The starting design was a 93-residue minibinder that laid two helices against its target, a DUF2293 domain-containing protein from Arthrobacter. All structures and binding effects described here were predicted by computation, and none was measured in an experiment.

Target sequence: MDARTQDYRRLRRAVTECVNAHDLLGVLDDAPPDEYDPEIEDFTRLIAKGQPMTPEVVAGVCHKWFGDSKKPTPRITALANDLRRVQLEWNG

Starting binder sequence: SDEDDLKTYKKLILMYQELLKKNPNPSEKVLEVIKMRHVSMLKWLVEHRPDLIFKEDPNIEEKIEKLKKLKDPKEIIKSVKSLLPIMLKVIDQ

Folding the sequences together gives this model.
């Protein structure tokens, strides 16, 4: 396995841990562990291509997959801040 | 892309079909997620592939709004199951 593939898998794991820890919908006790995979795939791709993970970007992904408002909530902002930290650590 | 989004919706439908097969009475929180994921996908199809979804069900918009408002777990499951053949036909397209 080459270093680029391993780096992407490490990024995806970090995004997964971040999204699942926030559990925005409050469902992971009862839902499959991959419930948030649609959002995780989008977040991972956006981070990998250098799109800054702002609250507005994160709210857009959540709106796309779940029909929420495009306007960030405090919970979405908290997730975005954690995803931005993950992004900065992955780039640095 | 629309094609990538369609693949993701197909995976979600199949995942929820298996979940409901193994657990016919999911928690209210899980059912709300299942409901709203199906609402989002159906709205996406109305917007991006009206040619396919309206061909299968001309009254689909009314059914979407009805599903969105359902709160009773048995009615949510019934509605999701009744819409599944239409969604699968359009997605496999």
């Amino acid at each position: 396995m080459d270093a680029r593939t391993q780096d992407y898998r490490r990024l995806r794991r970090a995004v997964t841990e971040c999204v699942n820890a926030h559990d925005l919908l409050g469902v992971l006790d009862d839902a499959p562990p991959d419930e948030y995979d649609p959002e995780i795939e989008d977040f991972t791709r956006l981070i990998a291509k250098g799109q800054p993970m702002t609250p507005e970007v994160v709210a857009g992904v959540c709106h796309k997959w779940f029909g929420d408002s495009k306007k960030p909530t405090p919970r979405i902002t908290a997730l975005a801040n954690d995803l931005r930290r993950v992004q900065l650590e992955w780039n640095g | 892309s629309d094609e990538d989004d369609l693949k993701t919706y197909k995976k979600l439908i199949l995942m929820y079909q298996e979940l409901l097969k193994k657990n016919p009475n999911p928690s209210e929180k899980v059912l709300e997620v299942i409901k709203m994921r199906h609402v989002s996908m159906l709205k996406w199809l109305v917007e991006h592939r009206p040619d396919l979804i309206f061909k299968e069900d001309p009254n689909i918009e009314e059914k979407i709004e009805k599903l969105k408002k359902l709160k009773d777990p048995k009615e949510i499951i019934k509605s999701v199951k009744s819409l599944l053949p239409i969604m699968l036909k359009v997605i496999d397209q």

Along the binder's first helix, D5 formed a salt bridge with target K64 and joined T8 and Y9 around target W65. Binder T8 and L12 rested on target P38, while M15, Y16 and L19 followed the target stretch containing P32, D34 and E35. In the connecting loop, binder S27 hydrogen-bonded to target D30. From the binder's second helix, V30 and V33 lay against the target loop bearing L25, D30 and A31, R37 reached target E35 and E39, and S40 hydrogen-bonded to the backbone of target G67. Each trial made one mutation in the best design so far and was compared with that design.

Trial 1 made L19F in the first helix, and predicted affinity rose. Leucine had touched only target P32, whereas phenylalanine covered both A31 and P32. The broad, flat ring probably suited the small nonpolar surface that alanine and proline present. Nearby, binder K29 gained a hydrogen bond to the backbone of target G26, and binder S27 lost its bond to target D30. L19F was carried forward.

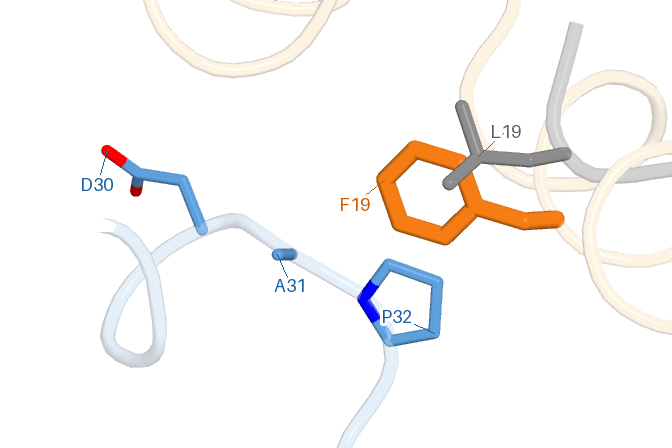
L19F beside target D30, A31 and P32, with the old side chain in gray, the new one in orange and target residues in blue. Here and below, any dashes link polar atoms that lie close in one sampled model; the discussion ignores those that don't recur across predictions.

Trial 2, M15K, left predicted affinity about the same. This first-helix methionine had lain against target P32, D34 and E35. Lysine kept the P32 contact and formed a salt bridge and a backbone hydrogen bond with D34, but it no longer met E35, and binder K29 lost its bond to target G26. The new polar interactions may only have repaid what was given up. Methionine stayed.

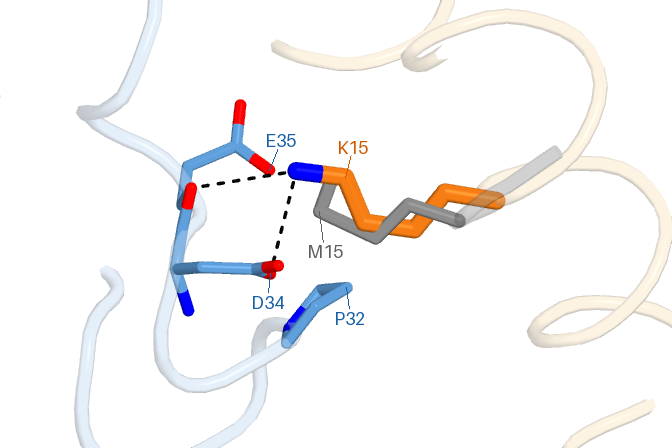
M15K with target P32, D34 and E35.

With T8H in trial 3, the binder was predicted to bind much more weakly. Threonine had fitted against target P38 and W65. Histidine still touched W65 but met target E41 in place of P38. A compact, branched side chain may fit beside the proline and tryptophan in a way that a polar ring cannot. The mutation was dropped.

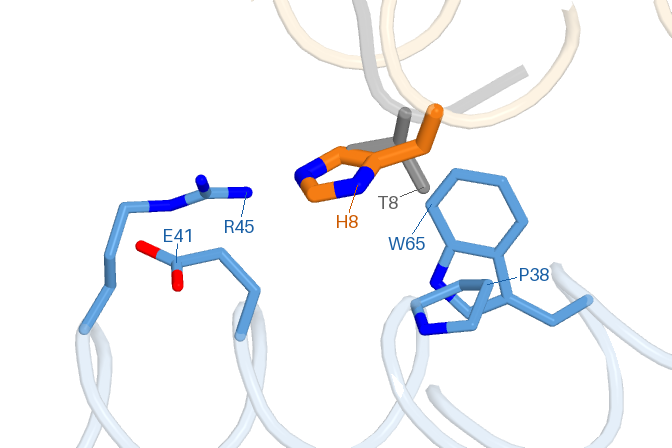
T8H among target P38, E41, R45 and W65.

Trial 4 tested L12F, and predicted affinity fell. Leucine, in the middle of the first helix, had contacted target P38. Phenylalanine kept that contact and extended to target E35 and D37, while binder K11 gained a salt bridge with D37. The added contacts did not explain the decline, though pressing a large nonpolar ring against acidic residues could have cost them some hydration. Leucine was retained.

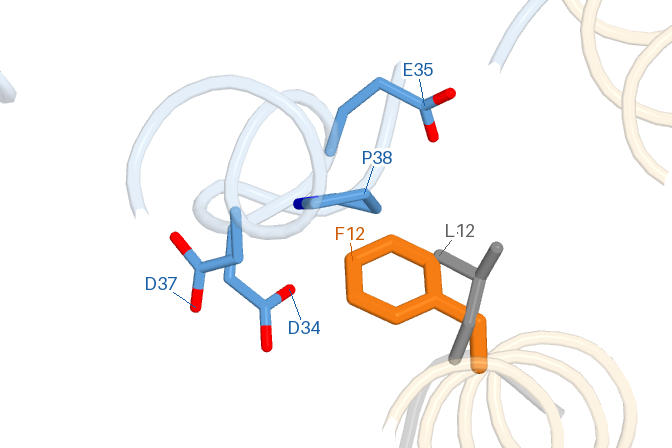
L12F near target D34, E35, D37 and P38.

In trial 5, F19I gave a far lower predicted affinity. Isoleucine touched target P32 but not A31, much as the original leucine had. Binder M15 also lost contact with target D34, and binder Y16 no longer leaned on target E35. Both aliphatic residues tried here ranked below phenylalanine, which suggested that the ring's reach across A31 and P32 mattered more than hydrophobicity alone. F19 remained.

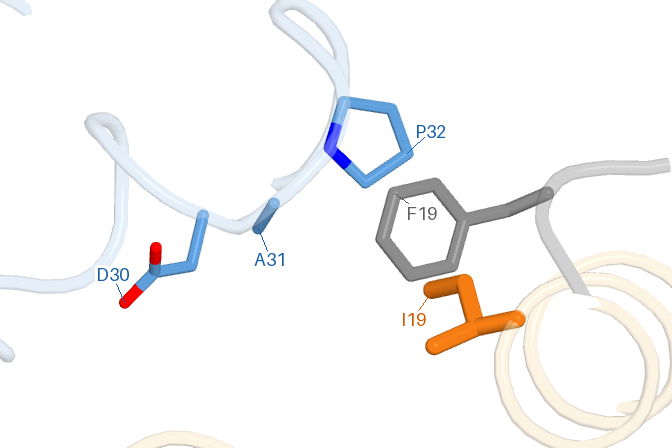
F19I next to target D30, A31 and P32.

Trial 6 introduced S40M in the second helix, and the predicted effect was positive. In the best design so far, the serine had only grazed target K64, W65 and F66. Methionine settled against target W65, F66 and G67, although binder R37 lost its contact with F66. A longer, flexible, nonpolar side chain probably filled space beside the aromatic residues that serine had left open. S40M was kept alongside L19F.

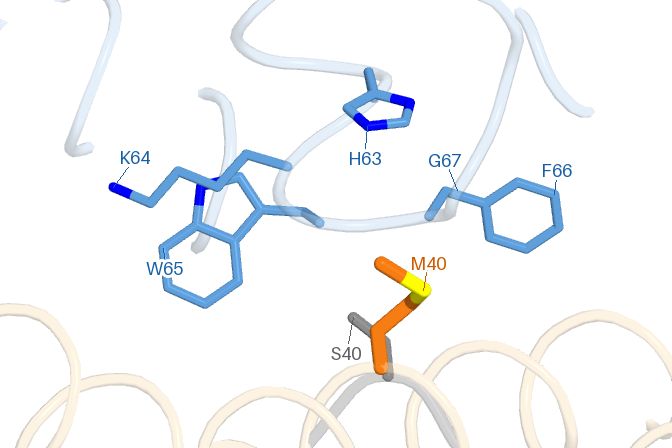
S40M with the target segment from H63 to G67.

Predicted affinity was essentially unchanged by S27P in trial 7. The loop serine was by now only marginally in contact with target D30, and proline sat more fully against that residue. Proline can stiffen a loop, but its nonpolar ring offers little to an aspartate, which may be why the closer contact brought no clear benefit. Serine stayed.

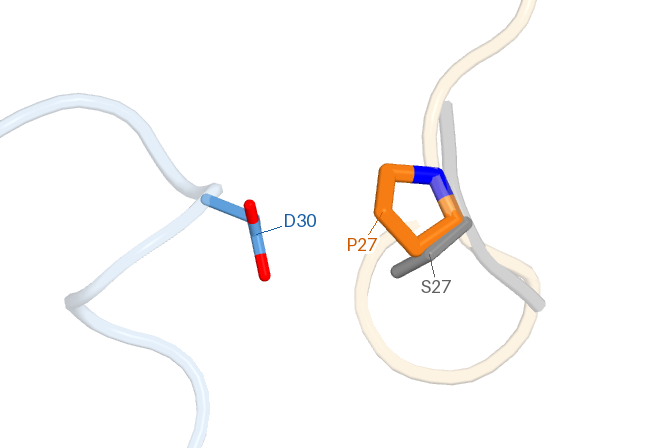
S27P beside target D30.

Trial 8 made V30R in the second helix, and predicted affinity fell sharply. Valine had rested on target D30 and A31. Arginine kept A31 and formed a salt bridge with target E35, and binder S27 regained its hydrogen bond to target D30. However, binder F19 came away from target A31, and binder V33 from target V27 and F66. The long, charged side chain seemed to disrupt nonpolar packing worth more than the new salt bridge. The mutation was not kept.

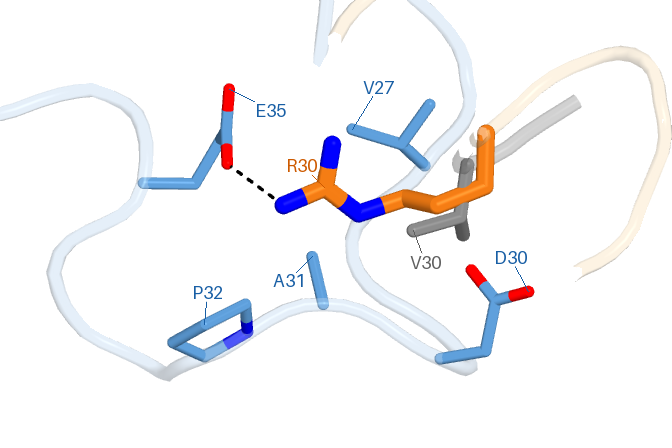
V30R among target V27, D30, A31, P32 and E35.

R37S, in trial 9, had a strongly negative predicted effect. Arginine had formed salt bridges with target E35 and E39 and hydrogen bonds to the backbone of target E35 and W65. Serine made none of these and merely brushed target W65 and F66. Binder M40 picked up target H63, but binder D5 and V33 lost contact with target W65 and V27, respectively. Arginine's length, charge and hydrogen-bond donors apparently let it tie the acidic and aromatic parts of the site together. R37 was retained.

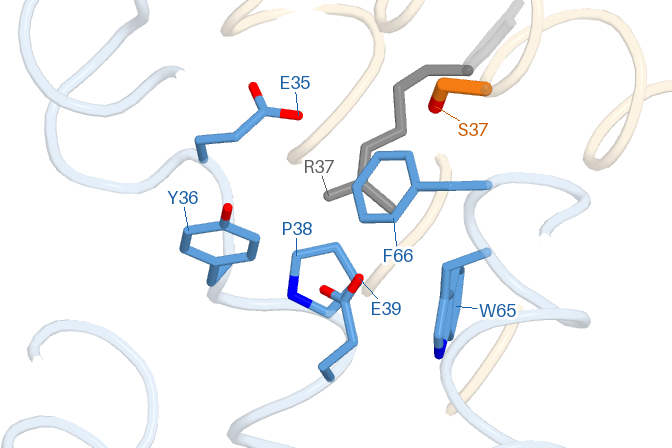
R37S with target E35, Y36, P38, E39, W65 and F66.

Trial 10 tried T8Y, and the variant was predicted to bind more weakly. Tyrosine preserved threonine's contacts with target P38 and W65 and added D37 and E41, while binder D4 gained a salt bridge with target R45. Farther away, binder M15 lost target E35 and binder V30 lost target A31, so accommodating the ring may have shifted the binder. Tyrosine cost less than histidine had, perhaps because it still reached P38. Threonine ranked above both and stayed.

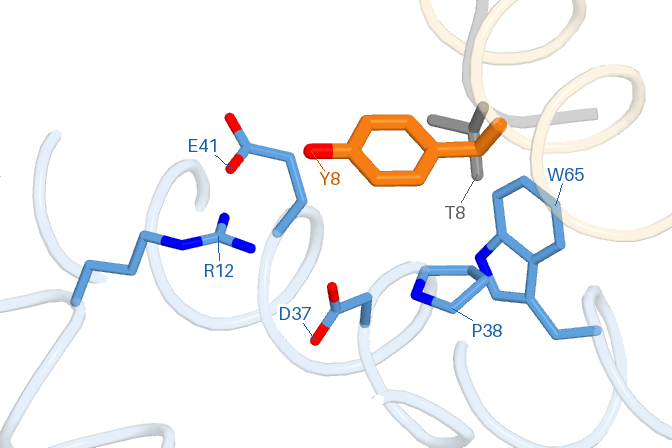
T8Y near target R12, D37, P38, E41 and W65.

Predicted affinity was lower with D5F in trial 11. Aspartate, near the start of the first helix, had paired with target K64 and touched W65, although it sat close to the like charge of target D42. Phenylalanine removed that repulsion and lay against K64 and W65, but could not form the salt bridge. Target W65 also gained packing from binder R37 and lost it from binder Y9. The charge pair was probably worth more than the added nonpolar surface, and D5 remained.

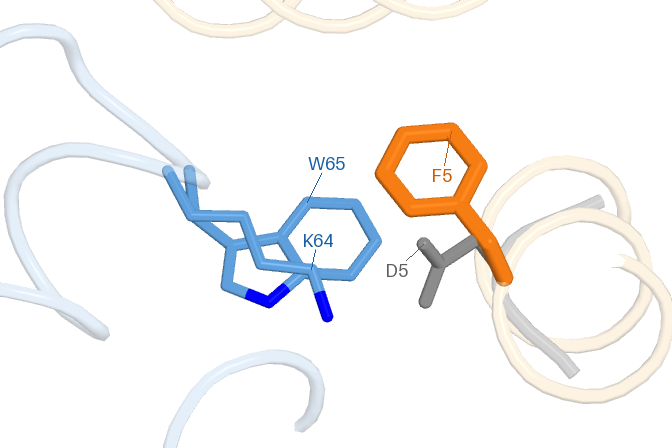
D5F beside target K64 and W65.

Trial 12 made Y9M in the first helix, and the design was predicted to bind more tightly. Both side chains contacted target W65, so the changes in contacts lay elsewhere. Binder D4 gained a salt bridge with target R45, binder R37 settled against W65 and binder M40 reached target H63, while binder D5 lost its W65 contact. Flexible methionine may have adapted to the tryptophan better than rigid tyrosine, letting both helices seat more closely. Y9M joined L19F+S40M in the best design so far.

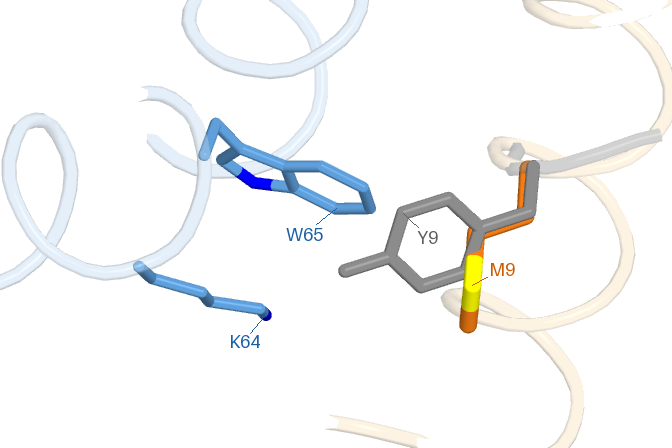
Y9M with target K64 and W65.

In trial 13, K29R made no appreciable difference to predicted affinity. At this second-helix position, both lysine and arginine hydrogen-bonded to the backbone of target G26 and touched target V27. Arginine gave up lysine's packing against G26, and binder V33 lost contact with V27. Either long, basic side chain seemed able to supply the backbone bond, and lysine was left in place.

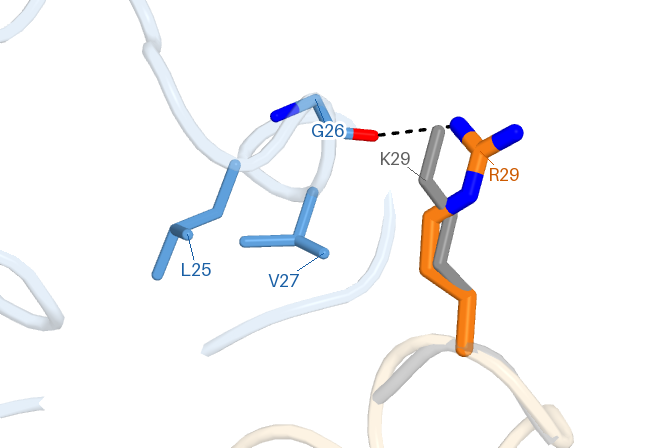
K29R next to target L25, G26 and V27.

Trial 14 tested M40W, and predicted affinity fell. Methionine had by then stretched along the whole target segment from H63 to G67. Tryptophan touched H63, F66 and G67 but missed K64 and W65. Binder R37 shifted its packing from target W65 to F66, and binder D5 regained W65. With serine apparently too short and tryptophan probably too bulky and rigid, methionine seemed the best match to this contour, and it stayed.

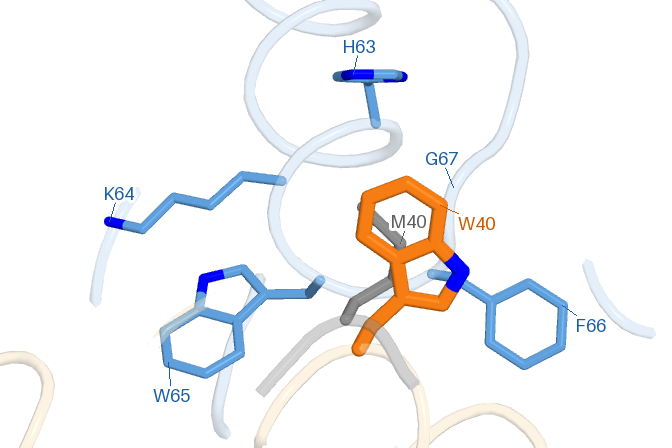
M40W alongside target H63, K64, W65, F66 and G67.

The predicted effect of Y16H in trial 15 was neutral. Histidine reproduced both roles of this first-helix tyrosine, lying against target E35 and hydrogen-bonding to it. That glutamate also gained a contact from binder V33 and lost one from binder M15. Either ring, with its hydrogen-bond donor, appeared adequate here. Tyrosine was retained.

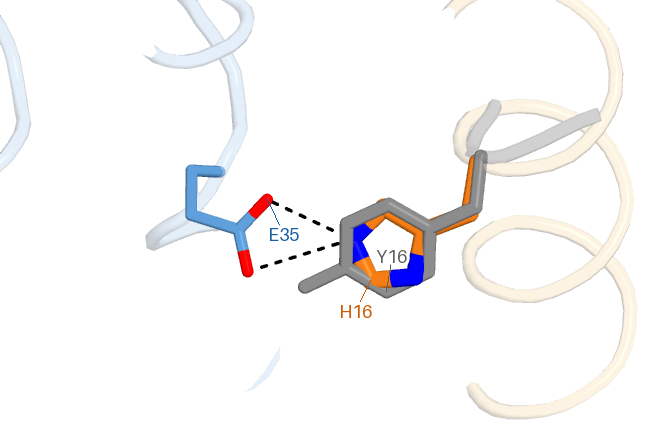
Y16H beside target E35.

Trial 16 placed S27Y in the binder's loop, and predicted affinity held roughly level. Tyrosine rested against target D30, which serine had scarcely reached, and no other contacts changed. Together with the proline result, this suggested that extra contact with D30 from this position contributed little. The mutation was not carried forward.

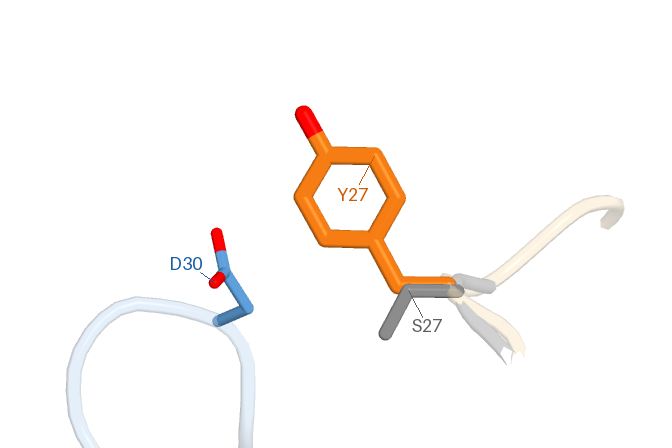
S27Y with target D30.

With D4E in trial 17, predicted affinity remained about the same. Aspartate and glutamate each lay against target R45 and formed a salt bridge with it. The arginine is long and flexible and could presumably meet either acid at this end of the first helix. Aspartate stayed.

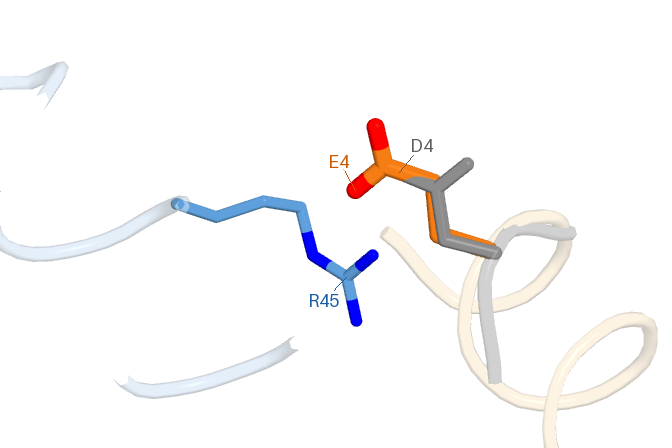
D4E beside target R45.

The best design overall was the one from trial 12, Y9M+L19F+S40M. It was predicted to bind far more tightly than the starting design, and its interface was modelled with confidence.

Final binder sequence: SDEDDLKTMKKLILMYQEFLKKNPNPSEKVLEVIKMRHVMMLKWLVEHRPDLIFKEDPNIEEKIEKLKKLKDPKEIIKSVKSLLPIMLKVIDQ

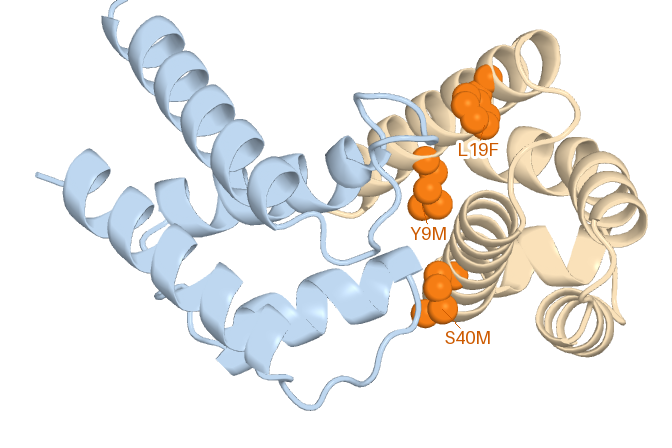
The whole final complex, with the target in pale blue, the binder in pale orange and the side chains of Y9M+L19F+S40M as orange spheres.

Taken together, the predictions favored a binder that combined a well-placed positive charge with closely fitted nonpolar side chains. Arginine at binder position 37 paired with target E35 and E39 and bonded to the target backbone. Phenylalanine at binder position 19 covered target A31 and P32, and flexible methionines at positions 9 and 40 suited the surface around target W65. The favored binder residues were more compact at positions 8 and 12, with threonine and leucine against target P38, and at position 30, with valine against target A31. An acid at binder position 5 complemented target K64.

Other binder positions were more forgiving in the predictions: either acid served at 4, methionine or lysine at 15, tyrosine or histidine at 16, lysine or arginine at 29, and serine, proline or tyrosine at 27. The changes to avoid were aromatic rings at 5, 8, 12 and 40, a branched aliphatic residue at 19, arginine at 30 and shortening R37 to serine. Extra contacts or a new salt bridge did not by themselves raise predicted affinity, particularly when they came at the expense of neighboring packing.